Client: My target is an SprT-like domain-containing protein from Prevotella: MEITTAYLKEAFNKYNEEIFGDTLPMPNLRVSNAKRRLGSMSYRMQKTWRKTHRSFTITVSNYYDIPQPLIEDTLIHEMIHYEIAYKNLKDTSAHGTLFRQRMEEINRKYHRNITISKRMMDYAPRQDDPTETFLVLAIELNDGSHLLSSVARTVIANLESQMKRVSKISNYGWYVTQDPYFRNFSRVRTLRAHAVSAEEFARLTAQMTLIRDKSGWTEP

The starting nanobody is: EVQLVESGGGVVQPGGSLRLSCAASGFISSRTPAYWYRQAAGIERELIAAINFGGNSNYVDSVKGRFTISRDNSENTMYLQMNSLRAEDTGLYYCARDRNADLVDLNPANAIWGQGTLVTVSS

Co-folded model of the target and the binder:
Amino acid sequence: MEITTAYLKEAFNKYNEEIFGDTLPMPNLRVSNAKRRLGSMSYRMQKTWRKTHRSFTITVSNYYDIPQPLIEDTLIHEMIHYEIAYKNLKDTSAHGTLFRQRMEEINRKYHRNITISKRMMDYAPRQDDPTETFLVLAIELNDGSHLLSSVARTVIANLESQMKRVSKISNYGWYVTQDPYFRNFSRVRTLRAHAVSAEEFARLTAQMTLIRDKSGWTEP
Amino acid sequence: EVQLVESGGGVVQPGGSLRLSCAASGFISSRTPAYWYRQAAGIERELIAAINFGGNSNYVDSVKGRFTISRDNSENTMYLQMNSLRAEDTGLYYCARDRNADLVDLNPANAIWGQGTLVTVSS
């Protein structure tokens, strides 16, 4: 579905009334072409000599070909951030206790599927690049979890050092692939990774090239 | 802000048992894994037990067969049953939770930690 500012304005007004009690002023609504996330909420502080005011912006990405219910869940996700910021509430982090409580309440009450993050690999970009190569870090945890991450090449040595100090990691491996599964992953520079099923982990890693000698990855 | 509070520590003789509890004051998704760590004096914290949402548990070898991690998702509480305690089990016991079940941050500084409860095993 193509996303327009007019659509976002209608959807904002609808969910403001239905979910947020019509308490949220209309923010700046923008459509972006961002690859790394489906939406964002931000604000800018402006201070005059008499007062301070905030200008809020909610942005929704038009990069992916996604269904309307997911667009709406993305907008509502950002409206939770907006509600917390607009009401000057203090949360433990960006997706802290207040955010998560509100999210789960909305999901139960309105039968939505709002999440902290989305696995964007389920959706095709509106424009594809089939030649892209990904460096993948595959991690197994002591609790039986399986994690996958798309990693910037410049941080391999740093992340290797960090992983030696993370006791809950039981095993890890570095891989290279052109699998489009990873197109929607943000390229990370820290130890952050997406949880996947054991079946998906095995399927994906079986089709990727294991890197046994990381020094061979240095390009001339 | 969510807080984790451990309880149930104390002094016990070798071969004895203790049950630790970890309660959350505030909201944490039941889908996040839960962990027990311990820290002996002068040593870095070590992971000793983990349990996922489905109830699958894992232990380090030094406690396997003696300790049991469990959780009550309806009360957002987890437990560590410690049996056959030994002097080397003496230390501070911490519970920990990840903040996000789907996008995991493996830096320990970004997890949610309790304050710790002291377990002393001495004759």
């Amino acid at each position: 579905m193509e996303i327009t500012t007019a659509y976002l304005k209608e959807a904002f007004n609808k969910y403001n009334e239905e979910i947020f009690g019509d308490t949220l002023p209309m923010p700046n609504l923008r459509v972006s072409n961002a690859k790394r996330r489906l939406g964002s909420m931000s604000y800018r502080m402006q201070k005059t000599w008499r007062k301070t005011h905030r200008s809020f912006t909610i942005t929704v990405s038009n990069y992916y070909d996604i269904p309307q219910p997911l667009i709406e869940d993305t907008l509502i996700h950002e409206m939770i951030h907006y509600e917390i910021a607009y009401k000057n509430l203090k949360d433990t982090s960006a997706h802290g206790t207040l955010f998560r409580q509100r999210m789960e309440e909305i999901n139960r009450k309105y039968h939505r599927n709002i999440t902290i993050s989305k696995r964007m690999m389920d959706y095709a970009p509106r424009q594809d690049d089939p030649t892209e190569t990904f460096l993948v870090l595959a991690i197994e945890l002591n609790d039986g979890s399986h994690l996958l991450s798309s990693v910037a090449r410049t941080v391999i040595a740093n992340l290797e050092s960090q992983m030696k100090r993370v006791s809950k990691i039981s095993n890890y491996g570095w891989y290279v692939t052109q699998d489009p599964y990873f197109r929607n992953f943000s390229r990370v520079r820290t130890l952050r990774a997406h949880a996947v099923s054991a079946e998906e982990f095995a399927r994906l890693t079986a089709q990727m090239t294991l890197i046994r000698d990381k020094s061979g990855w240095t390009e001339p | 802000e969510v807080q984790l509070v451990e309880s149930g520590g104390g002094v016990v003789q070798p071969g004895g048992s203790l049950r630790l509890s970890c309660a959350a004051s505030g909201f944490i998704s039941s889908r996040t894994p839960a962990y027990w760590y311990r820290q002996a004096a002068g040593i870095e914290r070590e992971l000793i037990a983990a349990i996922n949402f489905g109830g699958n548990s894992n232990y380090v070898d030094s406690v396997k067969g003696r300790f049991t991690i469990s959780r009550d998702n309806s009360e957002n509480t987890m437990y560590l049953q410690m049996n056959s305690l030994r002097a080397e089990d003496t230390g501070l016991y911490y519970c920990a939770r990840d903040r996000n079940a789907d996008l995991v941050d493996l830096n320990p500084a970004n997890a949610i930690w309790g304050q710790g409860t002291l377990v002393t095993v001495s004759s």

Where do they meet?

Consultant: Numbering sequentially along each chain, the binder's CDR3 pairs backbones with target Leu191, Ala193 and Ala195 and covers a hydrophobic patch around target Leu147. CDR1, CDR2 and framework Leu47 meet the target loops bearing Asp143 and Lys168. All structures and binding outcomes here are computed, not measured.

Client: Round one makes T32S and P33R in CDR1. Thr32 has no stable contact, and Pro33 rests against target Asp143. Do these disrupt association?

Consultant: No, predicted association is promoted, and this becomes the parent. Arg33 forms a salt bridge with target Asp143, hydrogen-bonds to Ser145 and touches Leu141. Ser32 finds no partner, so arginine is the likelier contributor.

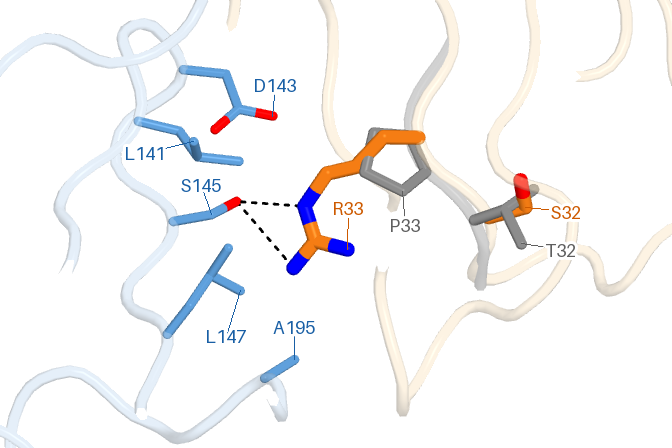
P33R and T32S near target Leu141, Asp143 and Ser145, with old side chains gray, new ones orange and target residues blue. Dashes in these pictures mark polar contacts in a single prediction; the discussion ignores those that don't recur across predictions.

Client: Is it a worse binder after A50R, D98W and D102G? Ala50 grazes target Asp143, Asp98 pairs with target Lys168, and Asp102 bonds to target Asn13 and Ala195.

Consultant: Yes, it is predicted to bind far worse. No reliable pose emerges; losing the Lys168 salt bridge may contribute.

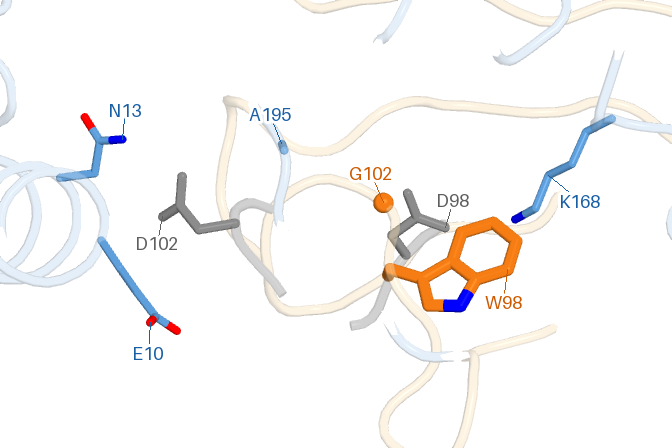
D102G and D98W overlaid on the parent's pose, near target Asn13, Lys168 and Ala195.

Client: Is binding worse or better with S29K and N58S? Ser29 in CDR1 hydrogen-bonds to target Glu17, and Asn58 in CDR2 to target Asn142's backbone.

Consultant: Worse, as modelled. Ser58 keeps its contacts while Lys29 loses the Glu17 bond, which may explain the decline.

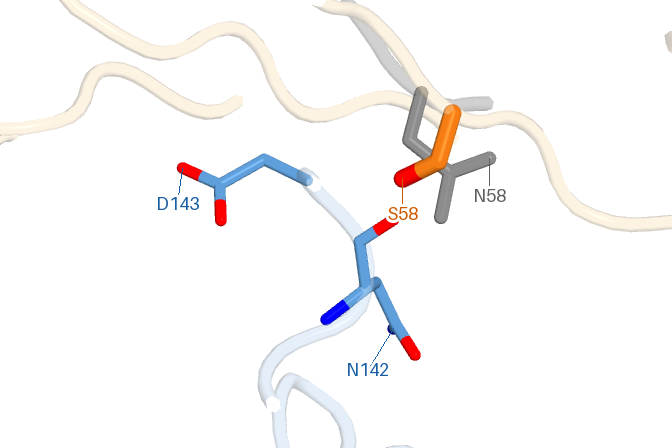
N58S beside target Asn142 and Asp143.

Client: Do D98R and V104A in CDR3 disrupt association? Asp98 pairs with target Lys168; Val104 touches target Leu147 and bonds to Ala193's backbone.

Consultant: Yes, predicted association is severely disrupted, with no dependable pose. Arginine may repel the lysine, and alanine would cover less hydrophobic surface.

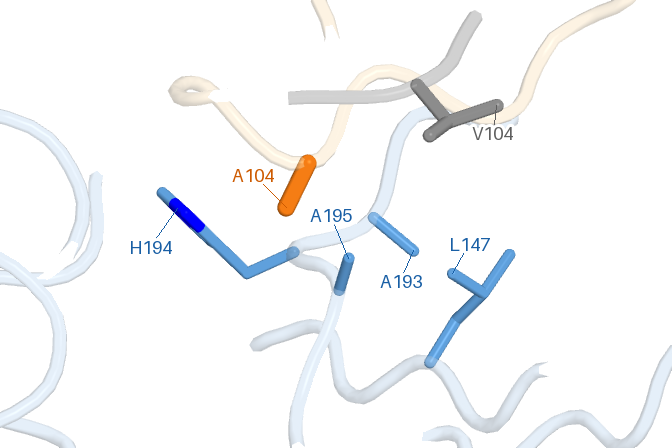
V104A overlaid on the parent's pose, near target Leu147 and Ala193.

Client: Is it a worse binder after D98W, N100L and D102H? The aspartates hold target Lys168, Asn13 and Ala195, while Asn100 has no regular partner.

Consultant: Yes, it is expected to bind far worse, and its placement is uncertain. Removing two polar anchors is a plausible cause.

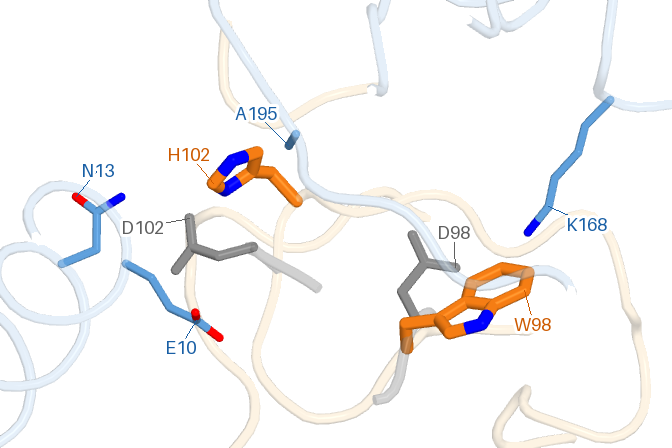
D102H and D98W overlaid on the parent's pose, near target Asn13, Lys168 and Ala195.

Client: Y35R and D98P replace two residues contacting target Lys168. Is binding worse or better?

Consultant: Far worse in the prediction, without a settled pose. Lys168 would lose its acidic partner and face another positive charge, and proline may distort CDR3.

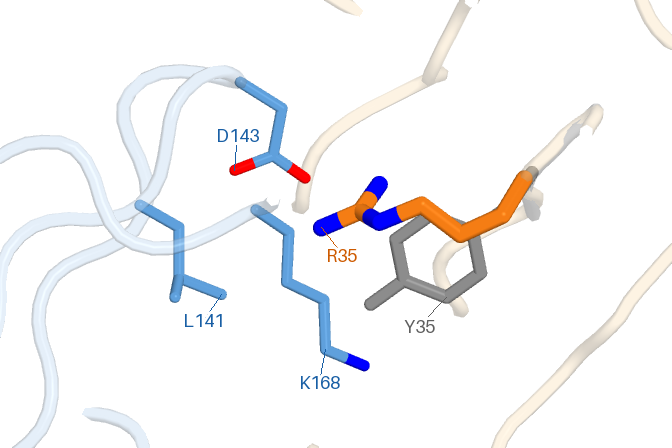
Y35R overlaid on the parent's pose, near target Asp143 and Lys168.

Client: Do Y35W and A111D disrupt association? Tyr35 hydrogen-bonds to target Lys168 and lies against it; Ala111 in CDR3 has no lasting contact.

Consultant: No, predicted association is promoted, giving a new parent. Trp35 still touches Lys168, Asp111 takes over the salt bridge from Asp98, and binder Asn56 gains a bond to target Asp143's backbone. The new charge pair may be better placed, though neither substitution is isolated.

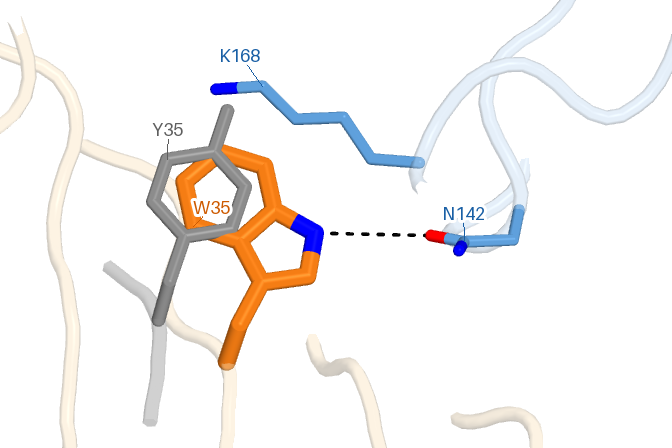
Y35W beside target Asn142 and Lys168.

Client: Is it a worse binder after L103W and V104F? Leu103 lies along target Arg192, Ala193 and His194, and Val104 against target Leu147.

Consultant: Yes, modelled binding is far worse, with no trustworthy pose. Two large rings may crowd the backbone pairing.

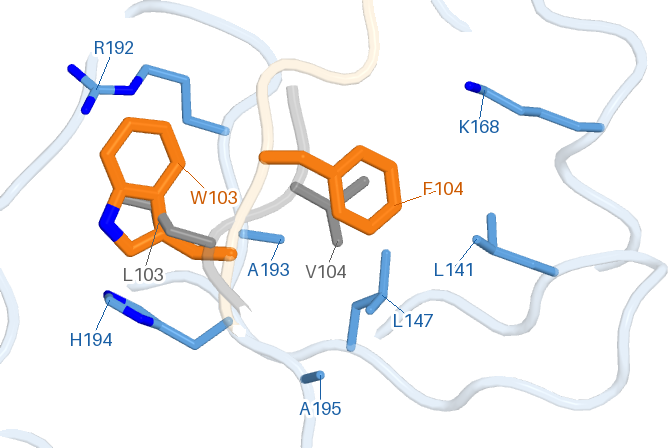
V104F and L103W near target Leu147, Arg192 and His194.

Client: Is binding worse or better with W35Y, G54E and S57T? Trp35 touches target Lys168; Gly54 and Ser57 in CDR2 lack stable contacts.

Consultant: Better, by prediction, so all three carry forward. Tyr35 keeps the Lys168 contact, and binder Asn58 regains packing against target Asn142, while several contacts with target Asp143 disappear. Glu54 and Thr57 engage nothing steadily, so the contacts don't clearly explain the gain.

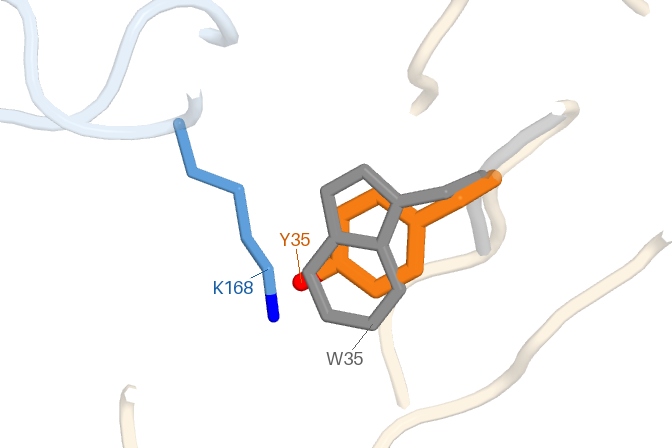
W35Y beside target Lys168.

Client: Do A34M and V104I disrupt association? Ala34 in CDR1 has no target partner; Val104 contacts target Leu147 and Ala193.

Consultant: Yes, predicted association weakens. Ile104 keeps both contacts and Met34 adds none, leaving the cause unclear.

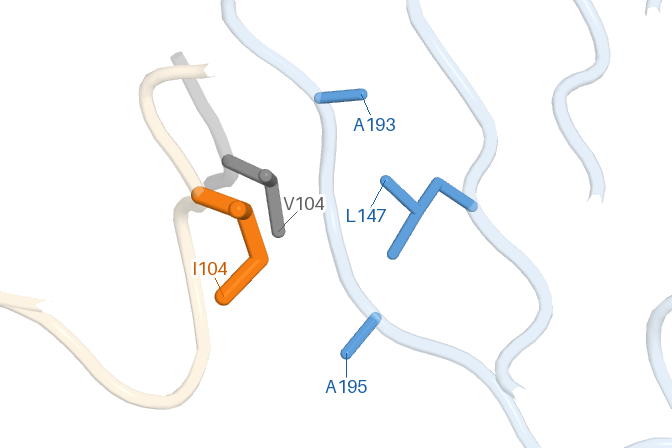
V104I near target Leu147, Ala193 and Ala195.

Client: Is it a worse binder after R33Y, L103Y and D105Y? Arg33 now only brushes target Leu141, Asp143 and Ser145. Leu103 lines the target strand, and Asp105 forms a salt bridge with target Arg192.

Consultant: Yes, it is predicted to bind far worse and cannot be placed reliably. Added bulk and the lost charge pair may both matter.

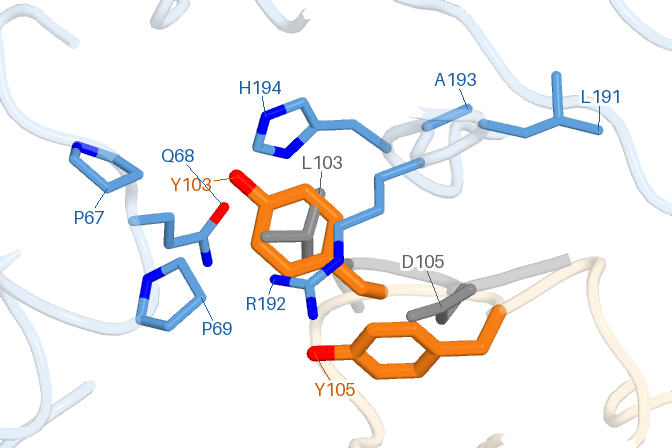
L103Y and D105Y overlaid on the parent's pose, near target Arg192 and His194.

Client: Is binding worse or better with F27Y and L103R? Phe27 in CDR1 has no steady partner; Leu103 spans target Arg192 to His194.

Consultant: Neither; predicted binding is about the same, so the parent stays. Tyr27 remains unengaged and Arg103 touches only His194, suggesting that leucine's broader packing is dispensable.

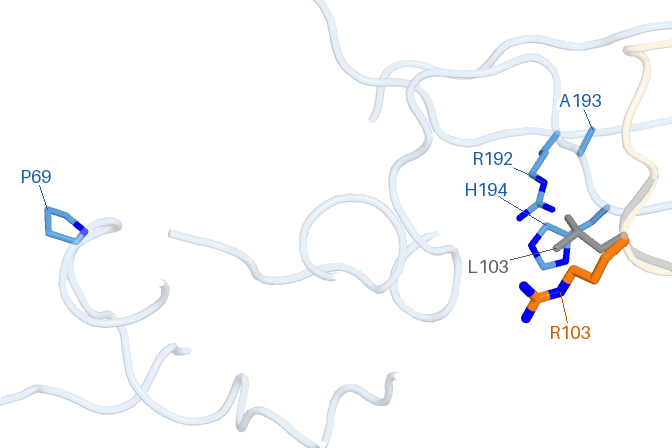
L103R near target Arg192, Ala193 and His194.

Client: Do V104I and D105S disrupt association? Val104 touches target Leu147, and Asp105 pairs with target Arg192.

Consultant: Yes, severely, in the prediction. Ser105 touches Arg192 without a salt bridge, and Ile104 trades Leu147 for target Ala195. The pose shifts, bringing CDR1 against target Glu104, Arg112 and Asn113. Since Ile104 kept its contacts in round ten, the lost charge is the likelier cause.

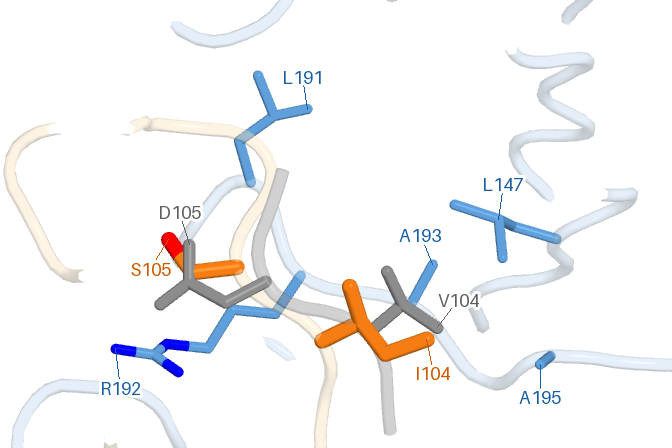
V104I and D105S near target Leu147, Arg192 and Ala195.

Client: Is it a worse binder after I51W, L106Y and D111N? Ile51 in CDR2 grazes target Asp143, Leu106 nestles among target Ile139, Leu147 and Ile169, and Asp111 pairs with target Lys168.

Consultant: Yes, computed binding is far worse, with no convincing pose. Tyrosine may be too large and polar for that patch, and asparagine cannot form a salt bridge.

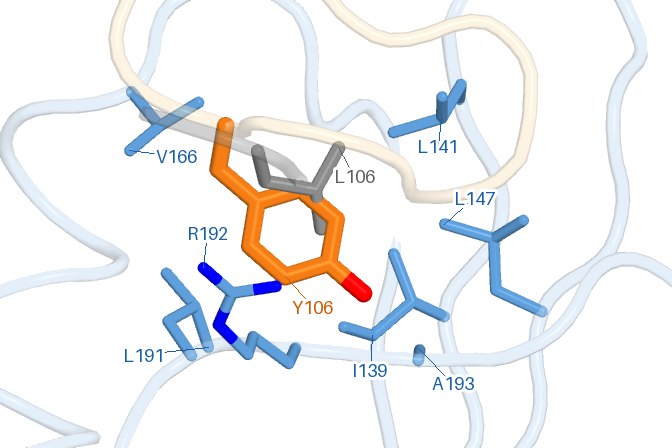
L106Y near target Ile139, Leu147 and Leu191.

Client: Is binding worse or better with I51N and N58K? Ile51 skims target Asp143, and Asn58 touches target Asn142.

Consultant: Far worse, as modelled. Lys58 touches both target residues and binder Asp98 regains its salt bridge, but binder Asn51 and Asn52 do not pack against Asp143. A polar residue at 51 might unsettle CDR2.

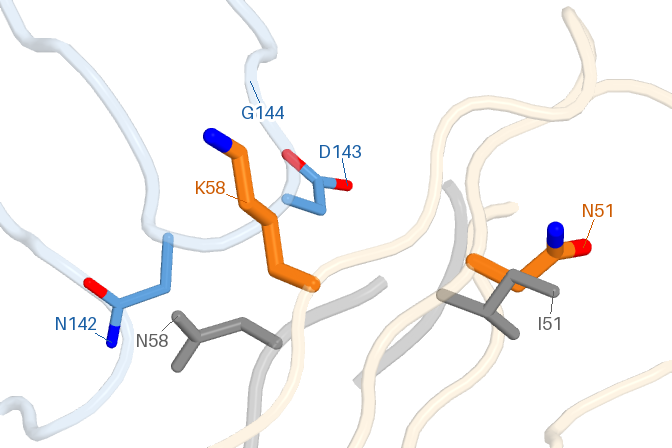
N58K and I51N near target Asn142, Asp143 and Gly144.

Client: Do Y35W and R99F disrupt association? Tyr35 lies against target Lys168; Arg99 in CDR3 has no stable target contact.

Consultant: Yes, predicted association is severely disrupted. Trp35 keeps its contact and Phe99 makes none, while binder Leu103 loses target Arg192. Tryptophan was tolerated in round seven, so R99F may be altering CDR3's shape.

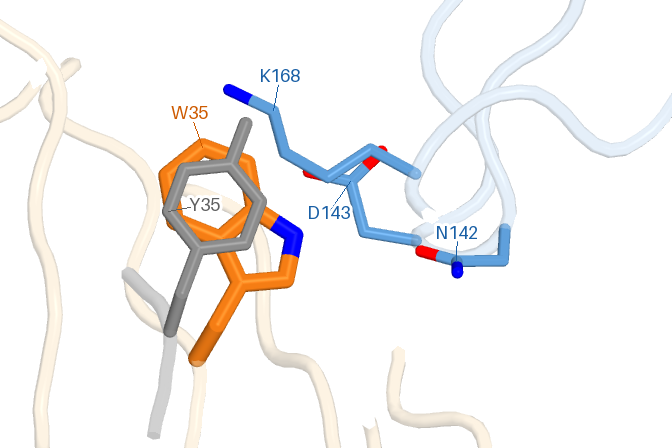
Y35W near target Asn142, Asp143 and Lys168.

Client: Which design is best overall?

Consultant: Round nine's, predicted to bind far better than the start. It carries T32S, P33R, G54E, S57T and A111D: EVQLVESGGGVVQPGGSLRLSCAASGFISSRSRAYWYRQAAGIERELIAAINFEGNTNYVDSVKGRFTISRDNSENTMYLQMNSLRAEDTGLYYCARDRNADLVDLNPANDIWGQGTLVTVSS

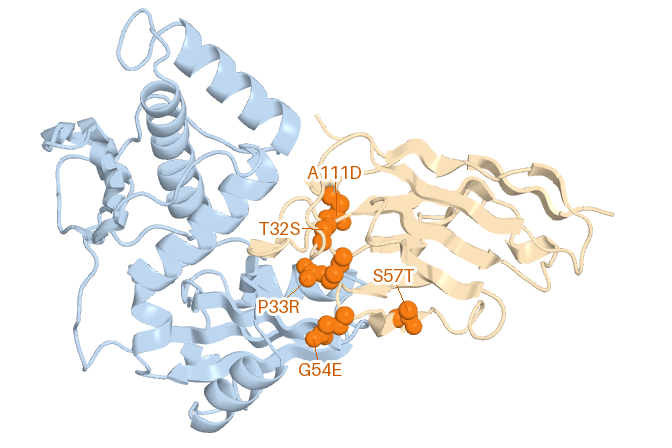
The final complex, with the target pale blue, the binder pale orange and side chains differing from the start as orange spheres.

Client: What does this target want from a binder?

Consultant: The predictions favor a CDR3 that pairs backbones with target Leu191, Ala193 and Ala195, setting compact, aliphatic Val104 and Leu106 against the hydrophobic patch. They favor acids opposite the target's bases: Asp105 for Arg192 and Asp111 for Lys168, with binder Asp98 retained. Binder Tyr35 and Leu47 add aromatic and aliphatic packing against that lysine, while the small, polar Asn52 and Asn58 meet target Asp143 and Asn142. Binder position 103 accepts leucine or arginine.

They disfavor removing those acids, putting aromatic rings at binder positions 103 to 106, and replacing binder Ile51 or Arg99. Because the substitutions came in groups, each single-position preference remains an inference.